Shaping a nanobody against a DUF427 domain protein

The target, a DUF427 domain-containing protein from Pseudomonadota: MSKSPGHQQWPEHKVQEQHLDQRVQVEINDEVVTESNDVIKVDEDHCPSRYYFPRSDVRMDKLEQSPATTKCPFKGAAHYYHLNLGDKKFEDAVWTYEEPYEEHRELKDRLAFYDDKFPDIHIELGYQE

The starting binder, a 125-residue nanobody: QVQLVESGGGSVQAGGSLRLSCAASGQTSPLFILGWFRQAPGKEREGVAALNSFDGSTYYADSVKGRFTVSLDNAKNTVYLQMNSLKPEDTALYYCAANYNYYADPLSADEYKYWGQGTQVTVSA

Co-folded model of the target and the binder:
């Protein structure tokens, strides 16, 4: 398996994927907007934990494509969506890797939420109402 | 612990130039986004310029495009801001900032975890 460009330069930088065996929910203002039993948790050195949801479990009708892109030396190019809920718009609050580097190919097309930037976005593990 | 130390600030007349430096140390992974921010009295901190050290991409606020240039010396772990054709409205406290990654907007302060203490730039009419 080929290493990402970042990992080739910094082999001690960890990006660990864990397939969760529990339900994960994304709540915004007490409304559940995403729920999945097929979530990959990513723990990356110096970064908050991120939760990657399959698109089939996400309210895609709430997402508006953004021109924003970023490049991660470990995961690849990220593309962004705005999240629209009622009158609120969370700009660039959701991202995806359409062509992640080989070592992180399991993240392909999954969606992650920017919950540390937007305090109204809550991610809850094992949530049951 | 990541430390960022700015230098090169000072006073200059309008139309003049200054070069700011920011030395980075203490990182345990690559700092892949490096940025310059500024804050004038009574105003919000605003992004000025940023550089992705991985691919060399640069980003500029519209107000400084064509006048300011951000660059990086990897060997010295030092990012520079060359400021030409300075105007009185460029007067501000300038901050260096960095993160191990960023997600959407390299000119948004929310994308940066590590900050220097700032260096003052004063441009006289």
């Amino acid at each position: 398996m080929s290493k990402s460009p970042g990992h080739q330069q910094w082999p001690e930088h960890k990006v660990q994927e864990q397939h969760l065996d529990q339900r994960v929910q994304v709540e915004i203002n007490d409304e559940v907007v995403t729920e999945s039993n097929d979530v990959i948790k990513v723990d990356e050195d110096h970064c908050p934990s991120r939760y990657y949801f399959p698109r089939s479990d996400v309210r895609m009708d709430k997402l508006e494509q953004s021109p924003a892109t970023t490049k991660c030396p470990f995961k690849g190019a990220a593309h962004y969506y705005h999240l629209n809920l009622g009158d609120k718009k969370f700009e660039d609050a959701v991202w995806t890797y359409e062509e992640p580097y080989e070592e992180h190919r399991e993240l392909k097309d999954r969606l992650a939420f920017y919950d540390d930037k937007f305090p109204d976005i809550h991610i809850e593990l094992g949530y049951q109402e | 612990q990541v430390q960022l130390v700015e230098s090169g600030g000072g006073s200059v007349q309008a139309g003049g130039s200054l070069r700011l430096s920011c030395a980075a140390s203490g990182q345990t992974s690559p700092l892949f986004i490096l940025g310059w921010f500024r804050q004038a009295p009574g105003k919000e901190r605003e992004g000025v310029a940023a550089l992705n050290s991985f691919d060399g991409s640069t980003y500029y606020a519209d107000s400084v495009k064509g006048r300011f240039t951000v660059s990086l010396d990897n060997a010295k772990n030092t990012v520079y801001l060359q400021m030409n054709s300075l105007k009185p409205e460029d007067t501000a406290l300038y901050y260096c900032a960095a993160n191990y990654n960023y997600y959407a907007d390299p000119l948004s302060a929310d994308e940066y975890k590590y900050w220097g203490q700032g260096t003052q730039v004063t441009v006289s009419a």

The site combines loop residues of the target, including Trp10, His13, His46, Pro73, Phe74, Tyr114 and Lys117, with strand residues such as Arg50, Thr70, Lys71 and Tyr80. The nanobody meets it with all three binding loops, CDR1, CDR2 and CDR3. Numbering is sequential along each chain, and every replacement is in the binder. All structures and outcomes here are a model's predictions, not laboratory measurements.

1. Problem: How does the starting design respond to Thr28 to Ser in CDR1, Asp55 to Glu in CDR2 and Tyr103 to Trp in CDR3? Solution: It ranks about the same, so the start is retained. Ser28 preserves the hydrogen bond to the target's His46, while Glu55 touches Lys71 without the former salt bridge. Trp103 still lies against Tyr80 and Tyr114 but gives up Arg50, Trp95 and the backbone hydrogen bonds to Thr70 and Tyr80. The binder's Glu111 also loses its salt bridge to Lys117. These losses do not explain the level result.

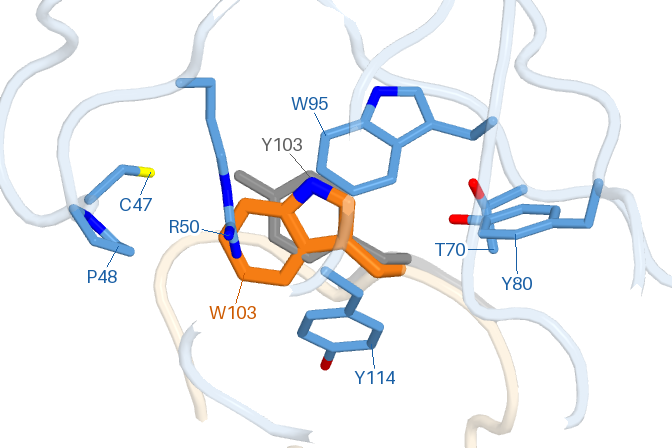
Tyr103 to Trp, with the old side chain in gray, the new one in orange and target residues, including Arg50, Tyr80 and Tyr114, in blue. Dashes in these pictures mark polar contacts in a single prediction; some don't hold up in repeat predictions, and the text doesn't count them.

2. Problem: What follows from Thr28 to Tyr alone? Solution: The design ranks lower and is set aside. Threonine hydrogen-bonds to the target's His46, whereas with tyrosine the model cannot place the binder reliably. A long aromatic side chain may fit poorly where a small hydroxyl group serves.

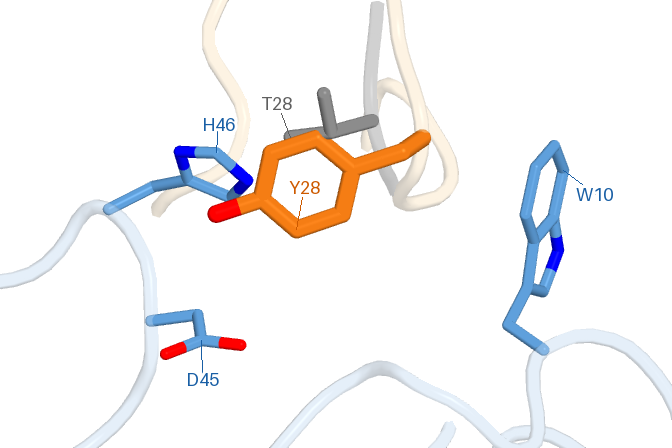
Thr28 to Tyr beside the target's Trp10, Asp45 and His46.

3. Problem: What about Pro30 to Gly in CDR1 with Tyr100 to Asn in CDR3? Solution: The calculation disfavors the pair. The original rings rest on the target's Trp10 and His46, respectively, and the new design has no dependable pose. Lost packing surface or a floppier CDR1 could be responsible, but the replacements cannot be judged separately.

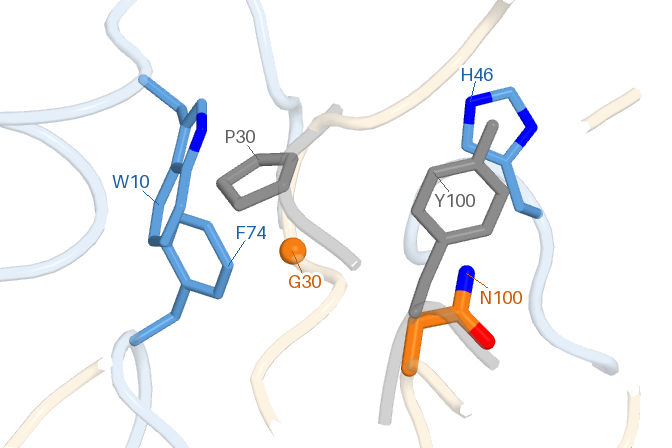
Pro30 to Gly and Tyr100 to Asn near the target's Trp10, His46 and Phe74.

4. Problem: Does Phe54 to Leu in CDR2 change the ranking? Solution: It stays roughly level, and phenylalanine remains. Leucine keeps the target's Pro73 but no longer reaches Pro5. The binder shifts, breaking contacts from its Phe32 to Phe74, Tyr102 to Thr70 and Tyr103 to Arg50. An aromatic ring seems dispensable here, although it may influence how the binder sits.

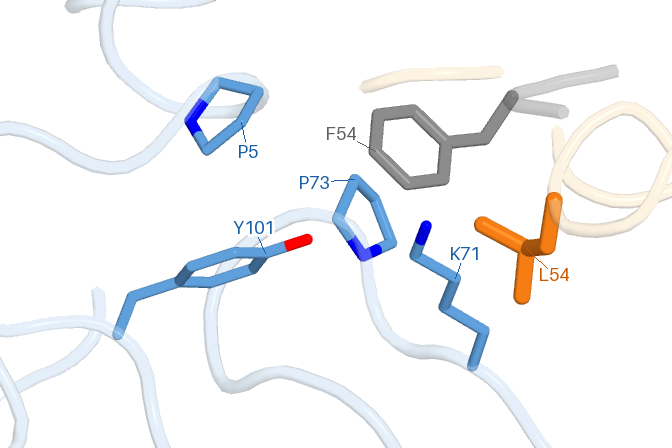
Phe54 to Leu with the target's Pro5, Lys71 and Pro73.

5. Problem: How does Asp55 to Glu fare alongside Tyr100 to Lys? Solution: Predicted affinity falls, and the pair is dropped. The pose becomes too uncertain to tell what replaces the salt bridge to the target's Lys71 or the packing on His46. Because Glu55 is tolerated in design 1, suspicion leans toward the flexible, charged Lys100, though neither is tested alone.

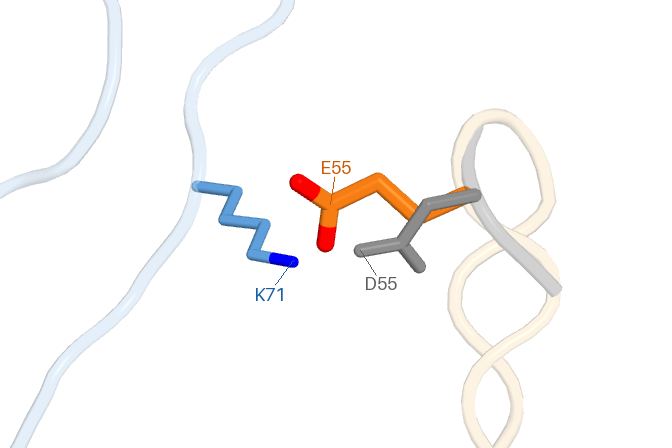
Asp55 to Glu near the target's Lys71, with the variant laid onto the earlier design's pose.

6. Problem: What is the effect of Glu111 to Asp in CDR3? Solution: The modelled interaction gets stronger, making this the best design so far. The shorter acid retains the salt bridge to the target's Lys117 but lets go of Tyr114. Nearby, the binder's Asn101 gains contact with Cys47 and its Tyr102 with Lys71, while Tyr103 loses Arg50 and its backbone hydrogen bonds to Thr70 and Tyr80. The benefit may come from the loop settling differently.

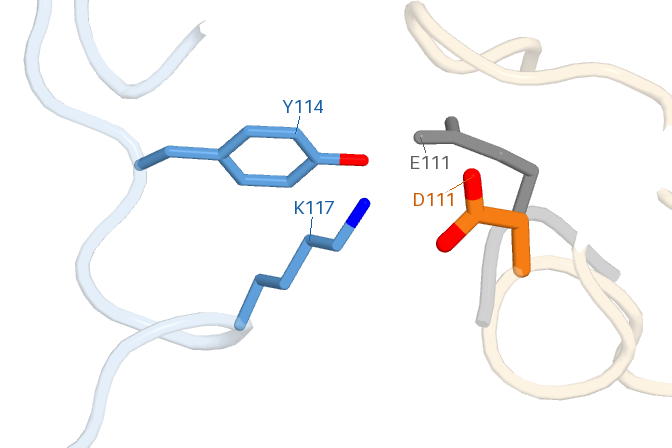
Glu111 to Asp beside the target's Tyr114 and Lys117.

7. Problem: With Asp111 in place, what does Tyr100 to His do? Solution: The design ranks lower, so tyrosine stays. Both residues lie against the target's His46, and the contacts alone do not account for the drop. Tyrosine's larger ring may cover that histidine better.

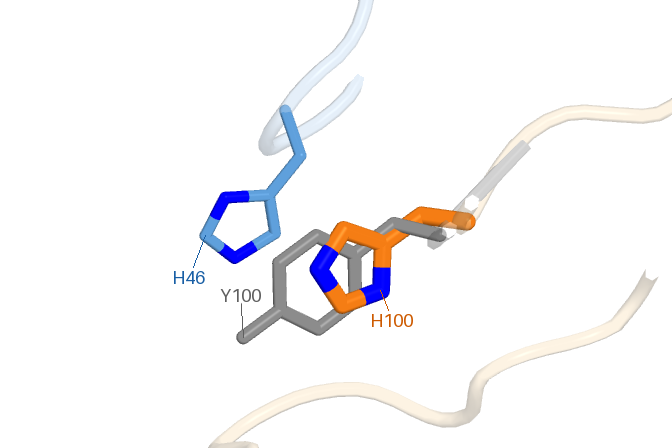
Tyr100 to His next to the target's His46.

8. Problem: What happens with Phe32 to Leu in CDR1? Solution: Predicted affinity rises, and Leu32 is carried forward. Phenylalanine touches the target's Pro73 and Phe74, leucine only Pro73. The binder's Tyr103 now packs against Arg50 and Tyr80 and hydrogen-bonds to Arg50. Meanwhile Asp55 and Tyr102 lose packing on Lys71, and Asp111 loses its salt bridge to Lys117. A smaller hydrophobic side chain perhaps lets the other loops seat more comfortably.

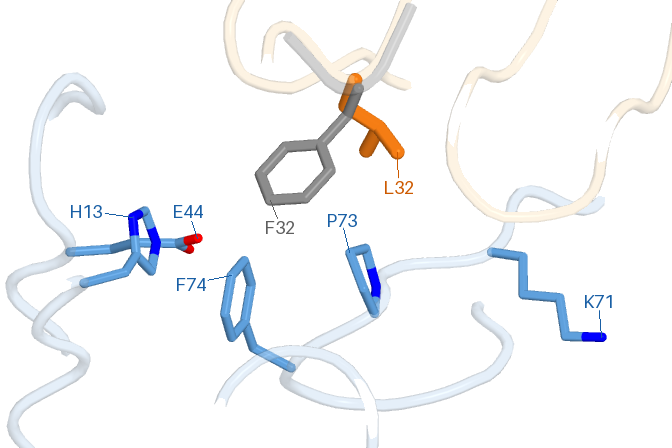
Phe32 to Leu near the target's Pro73 and Phe74.

9. Problem: How do Pro30 to Leu and Tyr102 to Thr, in CDR1 and CDR3, perform together? Solution: They rank far lower and are discarded. Leu30 spreads from the target's Trp10 onto His13 and Phe74, Thr102 keeps contact with Thr70, and the binder's Asp111 regains its salt bridge. However, Thr28 and Ser29 lose their hydrogen bonds to His46, and Ser29 its bond to His13. Proline may hold CDR1 in shape for those bonds, though the missing ring at 102 could also matter.

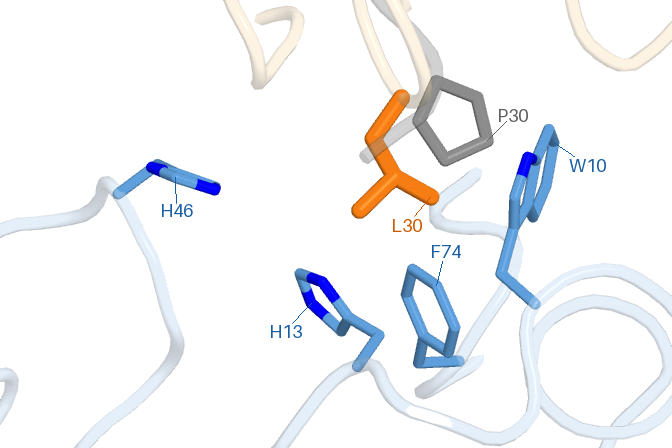
Pro30 to Leu among the target's Trp10, His13, His46 and Phe74.

10. Problem: What comes of Asn101 to Glu with Ala104 to Pro, both in CDR3? Solution: The calculation favors this design, which becomes the best so far. Glu101 stays against the target's Cys47 and adds a salt bridge to Arg50, despite approaching the like-charged Asp116. Pro104 lacks alanine's backbone hydrogen bond to Tyr80, but extends its packing from Tyr80 and Asp92 to Ala68 and Thr70. The binder's Tyr103 leaves Arg50 and Tyr80, while Ser29, Pro30 and Phe54 gain packing on His13, Phe74 and Cys72, respectively. Either the charge pair or the rigid ring could supply the gain.

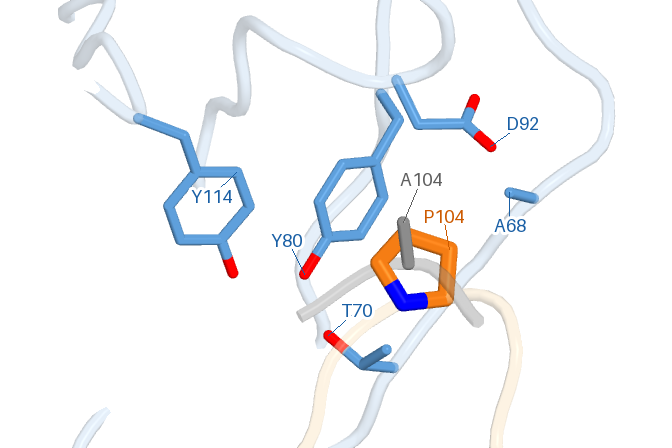
Ala104 to Pro with the target's Ala68, Thr70, Tyr80 and Asp92.

11. Problem: Where do Ser29 to Tyr in CDR1 and Phe54 to Ile in CDR2 lead? Solution: The modelled interaction gets much weaker, and neither is kept. Tyr29 touches the target's Trp10, His13, His46 and Phe74 but forfeits serine's hydrogen bonds to the histidines. Ile54 holds Pro73 and trades Pro5 and Cys72 for Trp10. The binder's Asp55 parts from Lys71, and Pro30 from Phe74. Added bulk appears to be a poor substitute for well-placed polar bonds.

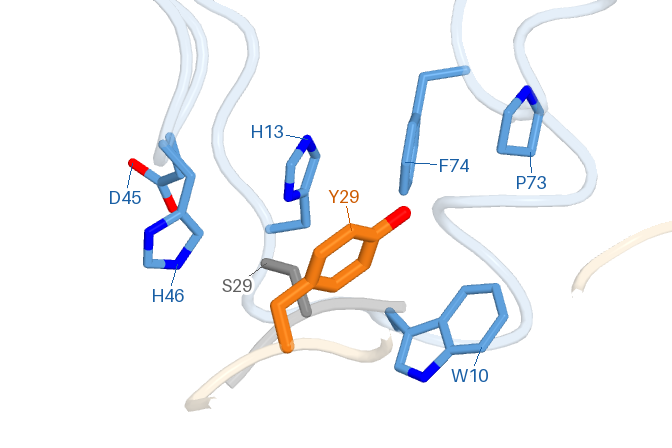
Ser29 to Tyr among the target's Trp10, His13, His46 and Phe74.

12. Problem: Does Asp110 to Glu in CDR3 make a difference? Solution: The ranking is essentially unchanged, and the replacement is not adopted. Aspartate has no lasting contact with the target, and the longer glutamate only grazes Lys117, apparently too lightly to matter.

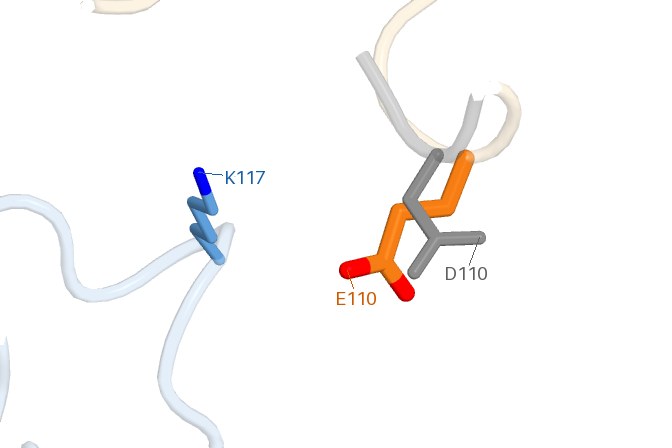
Asp110 to Glu near the target's Lys117.

13. Problem: What results from combining Leu32 to Tyr, Tyr102 to Ile and Tyr103 to Asp? Solution: Predicted affinity falls, leaving design 10 the best so far. Tyr32 adds the target's Phe74 to Pro73, recalling the less favored phenylalanine. Ile102 keeps Thr70 but lacks tyrosine's hydrogen bond to the Lys71 backbone. Asp103 exchanges packing on Tyr114 and Lys117 and a hydrogen bond to Asp116 for a hydrogen bond to Tyr114 and a salt bridge to Lys117. The binder's Asp55 also loses its salt bridge, and Pro104 slips off Ala68. No single replacement can be blamed.

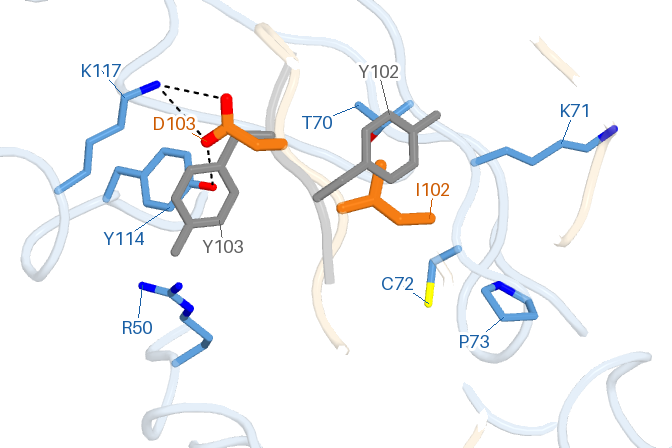
Tyr102 to Ile and Tyr103 to Asp near the target's Thr70, Lys71, Tyr114 and Lys117.

14. Problem: How does the binder take Ser29 to Asn, Phe54 to Ile and Asp55 to Ser? Solution: The calculation strongly disfavors the set, and it is rejected. No trustworthy pose emerges. The original residues bond to the target's His13 and His46, pack on Pro5, Cys72 and Pro73, and pair with Lys71, so disturbing both loops at once may remove too much support.

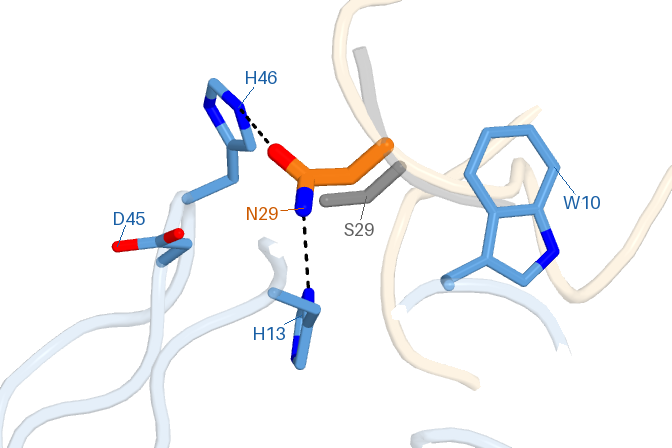
Ser29 to Asn beside the target's Trp10, His13 and His46.

15. Problem: What does Ser57 to Thr in CDR2 do? Solution: Predicted affinity holds about steady, and serine stays. Neither residue makes a persistent contact with the target, so the extra methyl group probably has nothing to act on.

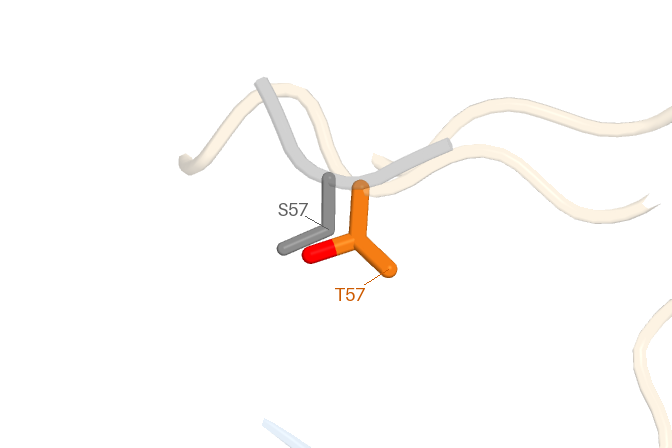
Ser57 to Thr, with no target residue close enough to be drawn.

16. Problem: What do Tyr103 to His, Pro106 to Thr and Asp110 to Glu do to the CDR3 interface? Solution: The design ranks higher, and all three are carried forward. His103 keeps the packing on the target's Tyr114 and Lys117, drops the hydrogen bond to Asp116, and lies against Asp92, bonding to its backbone. Position 106 has no stable contact before or after. Glu110 now forms a salt bridge to Lys117. Since it changes little alone in design 12, its companions may help position it or supply the gain themselves.

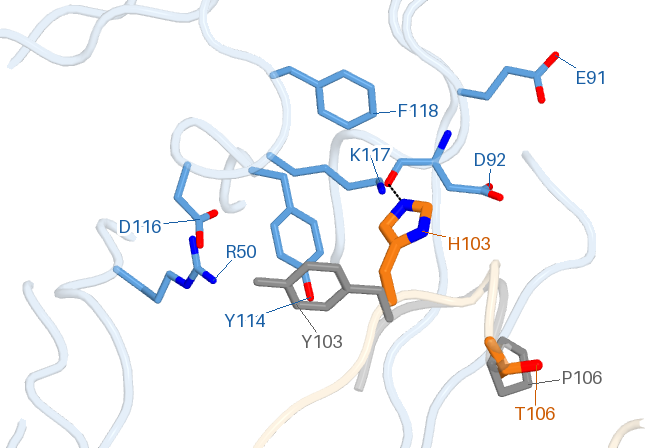
Tyr103 to His and Pro106 to Thr near the target's Asp92, Tyr114, Asp116 and Lys117.

17. Problem: How do Tyr100 to Phe, Ser108 to Leu and Asp111 to Phe fare in CDR3? Solution: The modelled interaction gets weaker, so they are left out. Phe100 still rests on the target's His46, and Leu108 loses serine's faint touch on Lys117. Phe111 packs on Tyr114 and Lys117 but cannot form aspartate's salt bridge. The binder's Glu110 swaps its own bridge for a backbone hydrogen bond to Lys117, and His103 loses contact with that lysine. The lost charge pairing is a plausible cause.

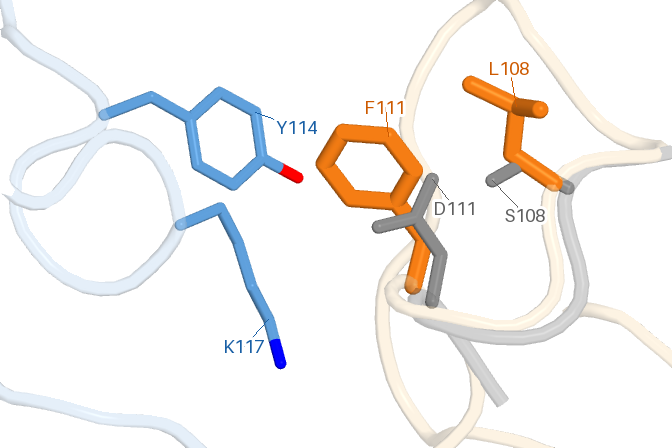
Asp111 to Phe and Ser108 to Leu near the target's Tyr114 and Lys117.

The best design overall is design 16, which carries Leu32, Glu101, His103, Pro104, Thr106, Glu110 and Asp111. It ranks far above the start, and its interface is predicted with confidence.

Its sequence: QVQLVESGGGSVQAGGSLRLSCAASGQTSPLLILGWFRQAPGKEREGVAALNSFDGSTYYADSVKGRFTVSLDNAKNTVYLQMNSLKPEDTALYYCAANYEYHPDTLSAEDYKYWGQGTQVTVSA

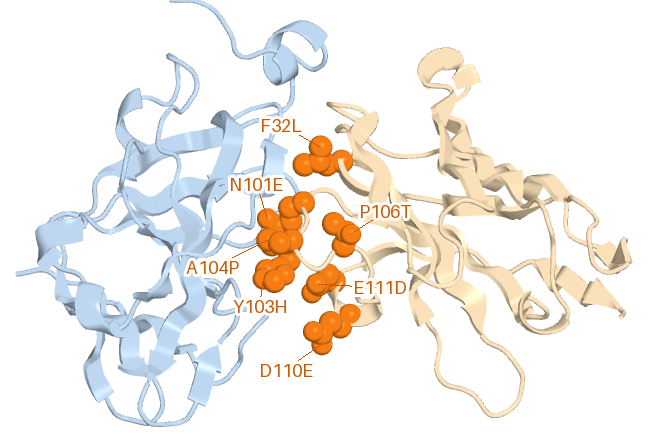
The whole final complex, with the target in pale blue, the binder in pale orange and side chains that differ from the start as orange spheres.

What does this target want from a binder? In CDR1, the predictions favor small hydroxyl side chains at 28 and 29 for the target's His46 and His13, proline at 30 against Trp10 and Phe74, and leucine over phenylalanine at 32 against Pro73. In CDR2, they support a hydrophobic residue at 54, either phenylalanine or leucine, and an acid at 55 facing Lys71.

In CDR3, they favor tyrosine at 100 against His46 and at 102 against Thr70, and aspartate over glutamate at 111 near Lys117. Glu101 pairing with Arg50, Pro104 against Tyr80, His103 against Asp92 and Glu110 pairing with Lys117 are also favored, though only as parts of combinations.

The calculations argue against bulk at 28 and histidine at 100. Less directly, they warn against bulk at 29, replacing Pro30, isoleucine at 54, and removing the acids that face Lys71 and Lys117. Extra packing is disfavored here when it comes at the cost of the hydrogen bonds to the target's histidines.